The target is a bacterial ribonuclease HI family protein: MITAYFDGGARSNPGPAGYGVYIVDDLGNVLAELHGSLGIATNNVAEYSGLIAALQWAIDHDVTALTVKGDSLLIIEQMRGNYKVKNEGLKPLHMKARLLVMQIGNVAFQHVPREQNKDADRLSNVGMDDNP

The starting design is an 82-residue minibinder: LPLPIVIIIIIIIADIITRIMFKKLYGDDDDDDAGGDDDDDDDDGDDDPAYIAYRRKLNFQEARALSTLILLRKYQRAARAQ

Folding the sequences together gives this model.
């Protein structure tokens, strides 16, 4: 079983933004540590960008079953279909994430507390600090 | 099946999938939102309606292209397994 943790943030909202992804197997092996800078963006855009990066990694490595964990209740519940996406800026990111989930096949979404998402949070700070 | 027919079927299915997803995401009928929808606080402000319509058209075209590529890739993998 492969688990991907994602996070994203900005130094202000909007502000210098970045994302982080931490991917492990059920033996505790670290399969990937991803991060990226996003320029000026909102916290939720950064969170979706981390989600999309995690899903894209799974596609690139021929992973067909993935558990995705994050500390944003909004994004987890939007991906589960329980919350409507009303923000126009999030709609294209949500649609892209949905298409990537369709490509993978078996993706489960799980909300976790912030203290269980520390590695993705650390990587998101690397991403925020890498902005030019 | 002959390859041109398979490509046509994939294009039709991708178009249908994209239209269903687009309607769910962008199609707001009056008060069909009964749940707690909390992403309004992250709204980036009041964009020009013409720009929003233009952006939605580009998003549809991009989503349809991606859907087509996803279905084609799945077909190619299934064909290779035989």

The site centres on a target helix that exposes Pro92, Met95, Leu99 and Met102 among the polar residues Lys91, Arg98 and Gln103. Both binder helices rest against this surface, while the aspartate-rich loop between them reaches the target's Asn44, Lys86 and Asn87. All structures and effects on binding described here are computed predictions, presumably reasonable but not measured.

## Round 1

If F22K/D39E/A63L is introduced, binding is predicted to weaken greatly, and the starting design is kept. The variant has no reliable pose. Originally, binder Phe22 and Ala63 both touch target Met95, so a charge at one and extra bulk at the other may disrupt that packing. Lengthening binder Asp39 could also disturb its hydrogen bonds to target Gln78, Lys86 and Asn87.

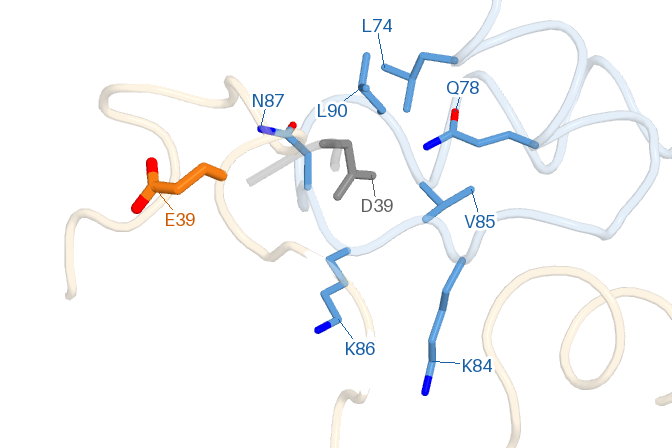
D39E is overlaid on the earlier pose, with the old side chain gray, the new one orange and target residues, including Gln78, Lys86 and Asn87, blue. In every panel, a dashed line is a polar contact in that particular model; a bond that most other predictions lack is treated as absent in the text.

## Round 2

Computed against the starting design, K24E/D40G is strongly positive for binding and is carried forward. Binder Lys24, on the first helix, has no steady partner, whereas Glu24 forms a salt bridge with target Arg98. In the loop, Gly40 gives up the aspartate's contact with target Lys86 and only grazes Asn13. The new charge pair is the likelier cause, although added loop flexibility may contribute.

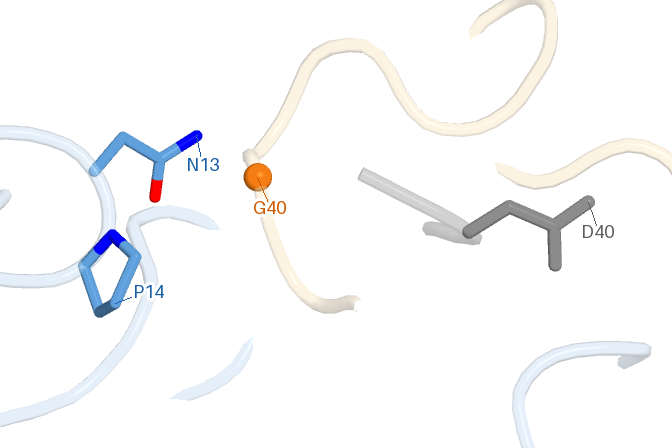
D40G is shown near target Asn13 and Pro14, with the old binder overlaid on the new pose.

## Round 3

With N59D/I70V/R73N in its second helix, the binder is predicted to outbind the best design so far, which it replaces. The substituted positions keep their target partners: Pro92 for Asp59, Leu99 and Gln103 for Val70, and faintly Gln103 for Asn73. Binder Leu66 gains contact with target Lys96. A more negative helix may suit the target's nearby lysines, but the contacts single out no substitution.

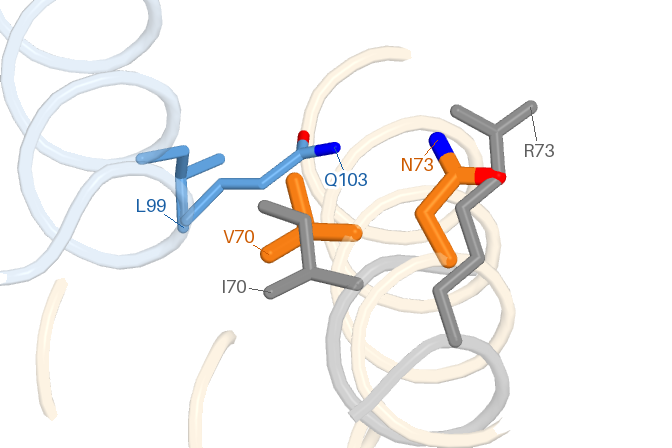
I70V and R73N are shown with target Leu99 and Gln103.

## Round 4

Introducing E24R/Y26L/D37E is expected to weaken binding sharply. No dependable complex emerges, and the variant is dropped. Binder Arg24 would face target Arg98 with a like charge, and Leu26 removes the aromatic ring that lies against target Lys91. Either seems more costly than lengthening binder Asp37, which only skims target Leu74.

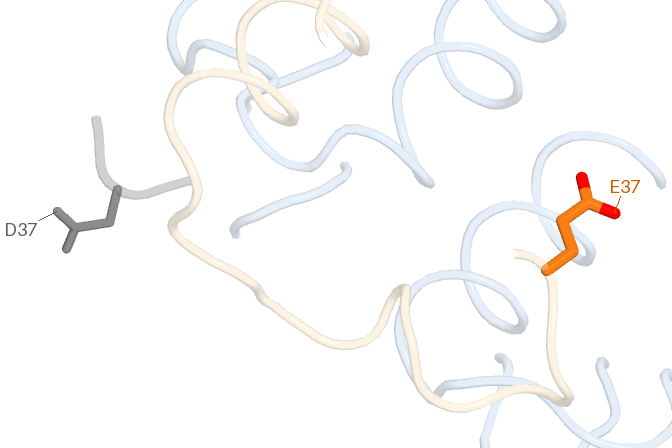
D37E is overlaid on the earlier pose, with no target residue close enough to draw.

## Round 5

Compared with the best design so far, I11K/A34R/R64E is computed to be strongly negative for binding. Binder positions 11 and 64 lack steady target contacts before and after, and loop residue 34 merely shifts its light touch from target Asn82 to Tyr83 and Lys84. Binder Leu25 trades packing against target Lys91 for a backbone hydrogen bond, while Asp37 gains target Leu74 and Gln78. These mixed changes do not explain so large a loss.

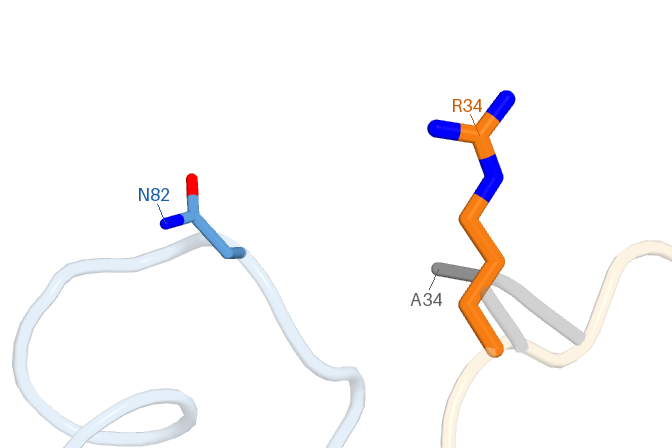
A34R is shown near target Asn82, with the old binder overlaid on the new pose.

## Round 6

With A34R/R55K in place, the modelled binder underperforms the best design so far. Binder Arg34 brushes target Lys84, and Lys55 just reaches target Pro92. Such marginal contacts offer no clear explanation.

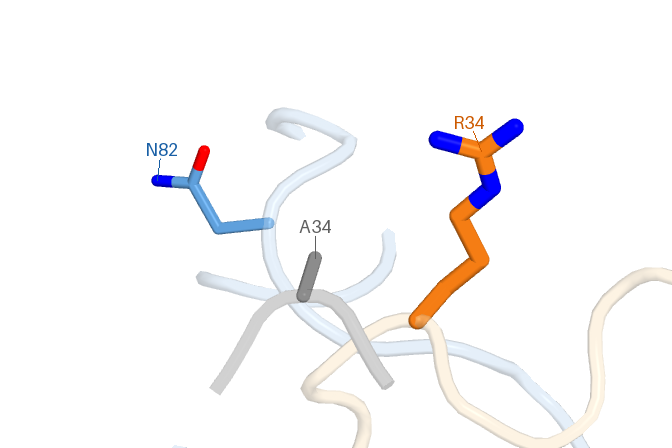
A34R is shown beside target Asn82.

## Round 7

If K74Q/R77I is introduced, predicted binding weakens. Binder Lys74, near the end of the second helix, hydrogen-bonds to the backbone of target Met102 and Gln103, which Gln74 scarcely reaches. Ile77 loses the arginine's light contact with target Asp62 and Thr64, and binder Val70 leaves target Leu99. Together the substitutions seem to loosen this end of the helix.

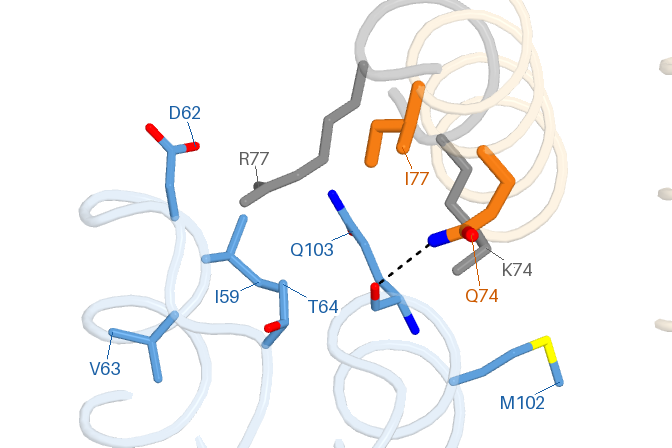
K74Q and R77I are shown with target Asp62, Thr64, Met102 and Gln103.

## Round 8

The computed effect of F22L/D43T/K74F on binding is strongly negative, and the variant cannot be placed with confidence. It removes the Phe22 ring from target Met95 and the Lys74 amine from the target backbone, whereas binder Asp43 has no steady contact to lose. Poorer packing around Met95 is plausible but not isolated.

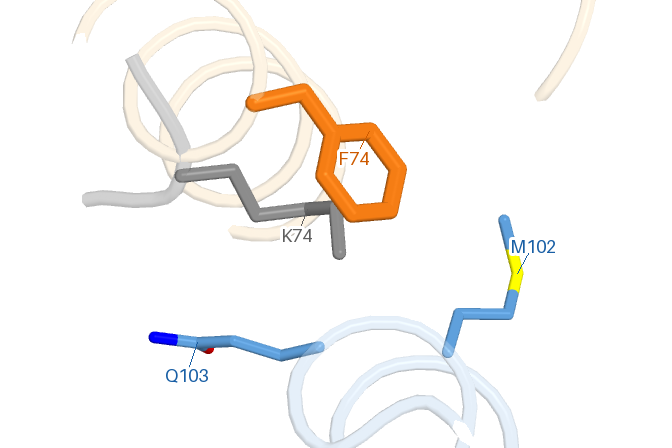
K74F is shown with target Met102 and Gln103.

## Round 9

Carrying I17E/L25E/N73I, the binder is predicted to fall far short of the best design so far, with no trustworthy pose. Binder Ile17 and Asn73 are peripheral, but Leu25 nestles among target Val85, Lys91, His94 and Met95. Burying a carboxylate there would strip it of water, a likely source of the loss.

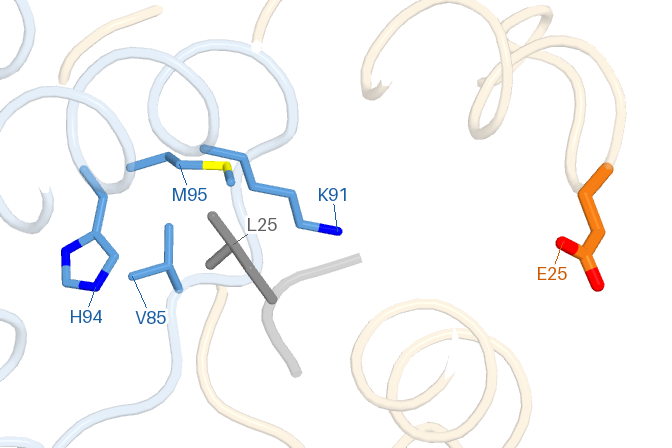
L25E is overlaid on the earlier pose among target Val85, Lys91, His94 and Met95.

## Round 10

If E24N/D41Q/K74R is introduced, binding is expected to weaken greatly. Neutral Asn24 loses the salt bridge to target Arg98, and Gln41 loses the loop's hydrogen bond to target Asn13. Arg74 still bonds to the backbone of target Met102, while binder Arg77 takes over the bond to Gln103. That compensation points suspicion toward the first two substitutions.

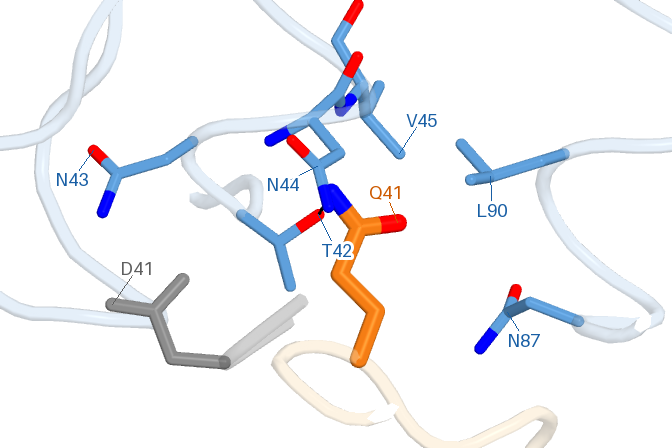
D41Q is shown near target Thr42, Asn44 and Asn87, with the old binder overlaid on the new pose.

## Round 11

Computed against the best design so far, E24K/D59H/V70I is negative for binding. Binder His59 adds contact with target Met95, and Ile70 adds target Met102, but Lys24 abandons target Arg98 and only grazes Lys84. The extra packing apparently fails to repay the loss of acidic side chains beside a basic surface.

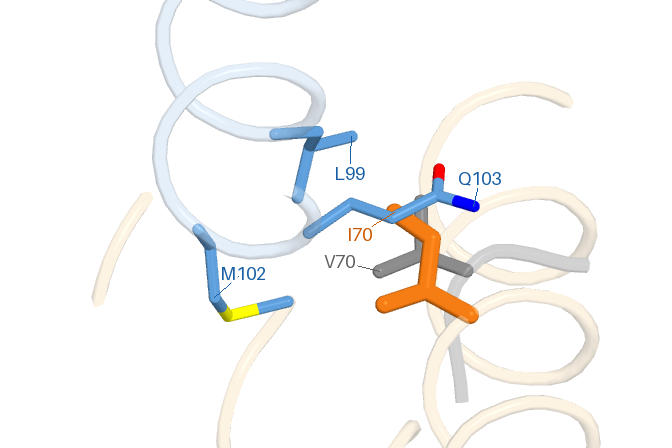
V70I is shown with target Leu99, Met102 and Gln103.

## Round 12

With M21V/D42S/D43T in place, the binder is predicted to underperform the best design so far. Val21 keeps the methionine's target partners, Met95, Arg98 and Leu99, and both loop positions remain largely unengaged. Elsewhere, binder Ile17, Tyr26 and Glu62 gain contacts, but Leu66 and Val70 lose target Leu99, and Lys74 loses its bond to target Met102. The shorter, branched valine may alter how the two helices sit.

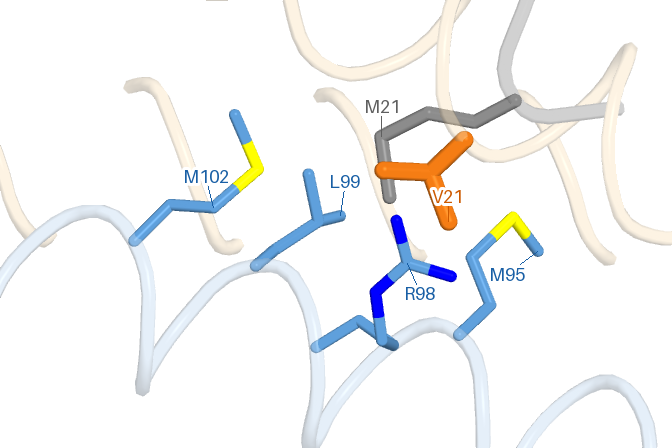
M21V is shown with target Met95, Arg98, Leu99 and Met102.

## Round 13

If I5T/D41P/K74L is introduced, predicted binding improves, and all three substitutions are carried forward. Binder position 5 has no steady contact in either form. Pro41 gives up the hydrogen bond to target Asn13 but may stiffen the loop. Leu74 rests against target Gln103 without the lysine's hydrogen bonds, while binder Arg77 now bonds to that residue's backbone. The contacts alone do not account for the gain.

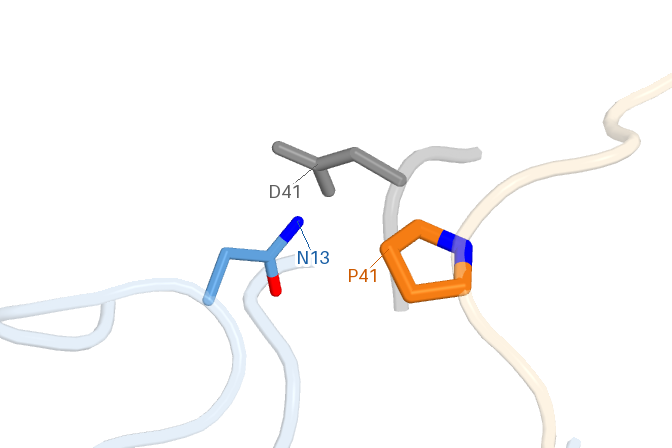
D41P is shown near target Asn13, with the old binder overlaid on the new pose.

## Round 14

Against the new best design so far, D43E/R55K is computed to be flat for binding and is not retained. The longer Glu43 just reaches target Thr42 and Val45, and binder position 55 moves its faint contact from target Glu88 and Gly89 to Pro92. Both substitutions preserve charge at the rim, which may explain the tolerance.

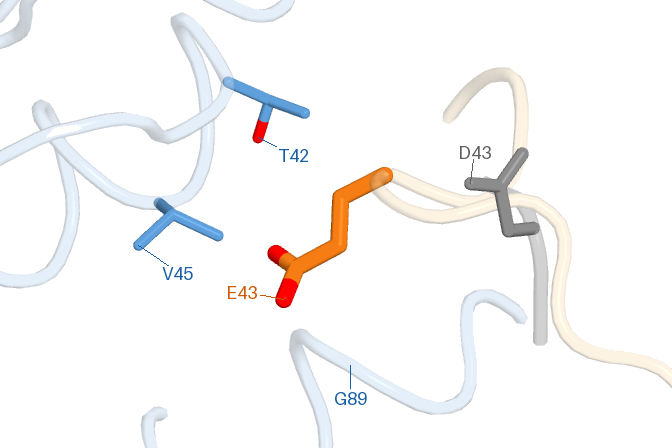
D43E is shown near target Thr42, Val45 and Gly89, with the old binder overlaid on the new pose.

## Round 15

With A34R/G35P/D48S in its loop, the modelled binder matches the best design so far, which stays. Arg34 hydrogen-bonds to the backbone of target Gly81 and lies against Asn82 and Lys84. Pro35 meets target Tyr83 and makes a backbone hydrogen bond with Lys84. Neither position has a steady partner beforehand, and binder position 48 remains free. The cost of ordering a flexible loop may cancel the new interactions.

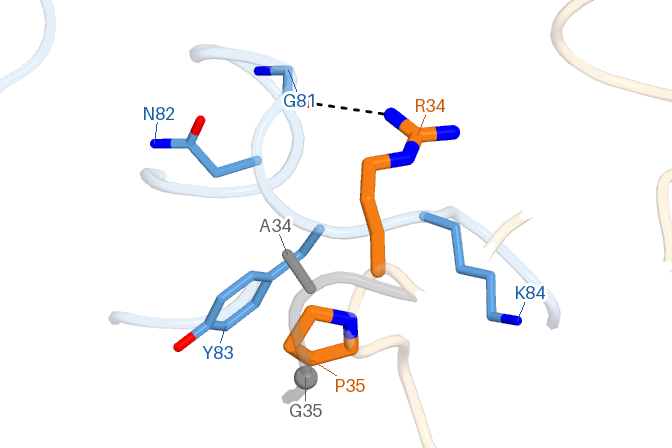
A34R and G35P are shown with target Gly81, Asn82, Tyr83 and Lys84.

## Round 16

If D37G/P41D/R55K is introduced, predicted binding stays about the same, and nothing is adopted. Gly37 gives up packing against target Lys86, while the restored Asp41 hydrogen-bonds to target Thr42 and Asn44. Binder Lys55 again brushes target Pro92. The loss and gain in the loop may offset each other.

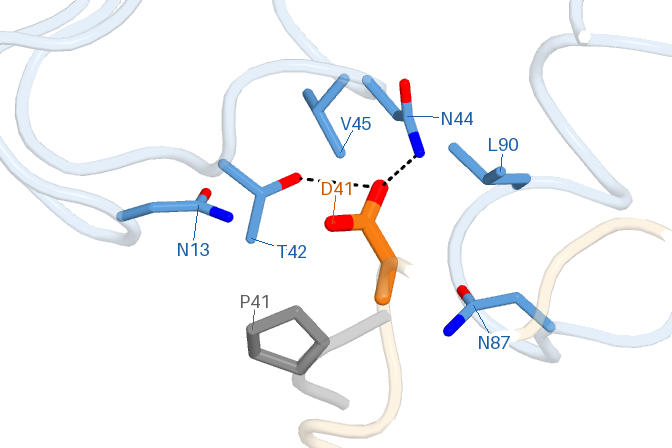
P41D is shown with target Asn13, Thr42, Asn44 and Asn87.

## Round 17

The computed outcome of A34R/G35P is flat for binding, so the pair is set aside. Both residues again engage the target from Gly81 to Lys84, and binder Asp37 gains contacts with target Leu74, Gln78 and the Lys86 backbone. Comparison with round 15 suggests that D48S hides no benefit there.

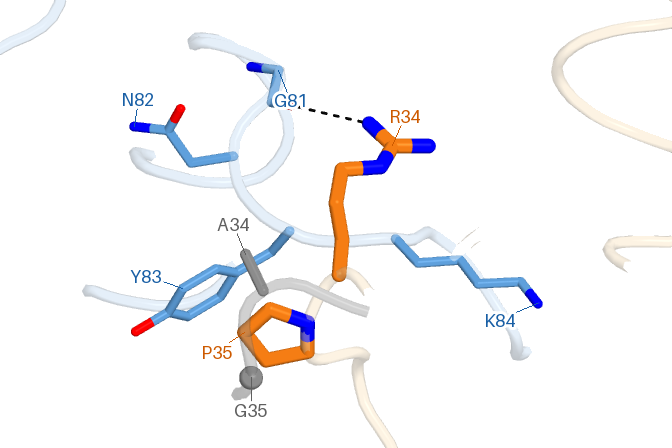
A34R and G35P are shown beside the target segment from Gly81 to Lys84.

## Round 18

With E24S/R55F/V70I in place, the binder is predicted to fall far below the best design so far, and its pose is uncertain. Serine cannot replace the Glu24 salt bridge to target Arg98, and Phe55 would put a nonpolar ring near target Glu88. Ile70 seems a less likely cause, since the round 2 design accommodates it.

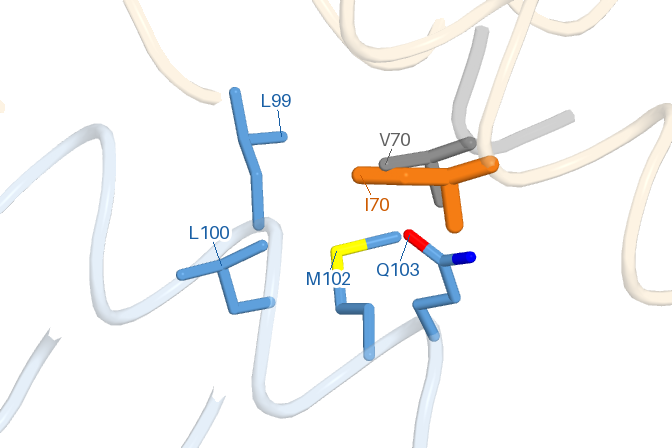
V70I is shown among target Leu99, Leu100, Met102 and Gln103.

## Round 19

Introducing I52L/R55K is expected to leave binding about the same, and the best design so far stands. Binder position 52 only skims target Glu88 with either side chain, and Lys55 lightly touches target Glu88 and Pro92 in place of Glu88 and Gly89. These conservative substitutions at the edge seem to have little to disturb.

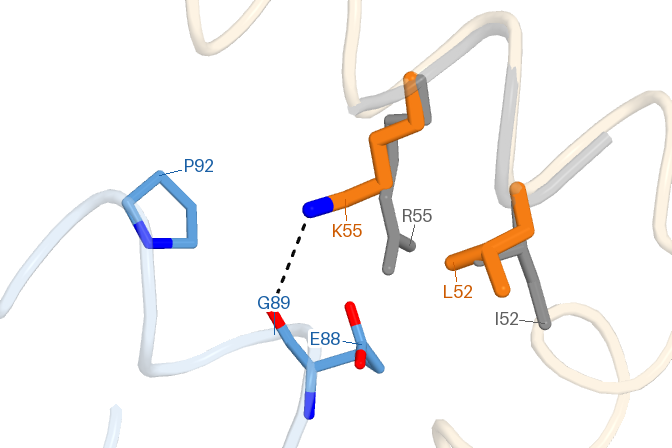
I52L and R55K are shown with target Glu88, Gly89 and Pro92.

## What the target wants

The best design overall comes from round 13. It carries I5T/K24E/D40G/D41P/N59D/I70V/R73N/K74L, has a confidently modelled interface and is predicted to bind far better than the starting design.

Its sequence is: LPLPTVIIIIIIIADIITRIMFKELYGDDDDDDAGGDDDGPDDDGDDDPAYIAYRRKLDFQEARALSTLVLLNLYQRAARAQ

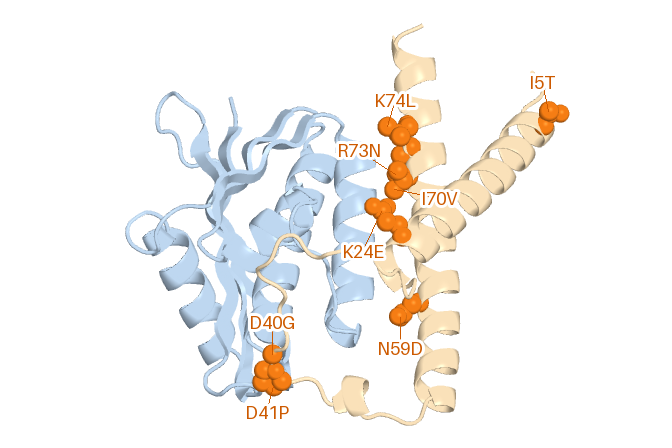
The final complex is shown with the target pale blue, the binder pale orange and the side chains that differ from the start as orange spheres.

The predictions favor a hydrophobic face covering target Met95 and Leu99. The binder supplies it with Met21, Phe22 and Leu25 on the first helix and Ala63, Leu66 and Val70 on the second, flanked by Tyr26 against target Lys91. Variants that put a charge into this face or trim its aromatic rings all fare much worse, although each carries other substitutions too.

Around that core, the predictions favor complementary polar groups, above all glutamate at binder position 24, opposite target Arg98. It is never tested alone, but it arrives with the largest gain, and every variant that replaces it with a neutral or basic residue loses ground. Binder Arg56 pairs with target Glu88, and Asp59 rests on target Pro92. At target Gln103, the binder offers hydrogen bonds from Asn73 and Arg77 and packing from Leu74, so position 74 need not be charged.

The favored loop has Gly40 and Pro41, with Asp37 and Asp42 meeting target Lys86 and Asn87. Further loop contacts and conservative substitutions at the rim bring no predicted gain in binding, so neither is worth pursuing at the expense of the hydrophobic face or the salt bridge to target Arg98.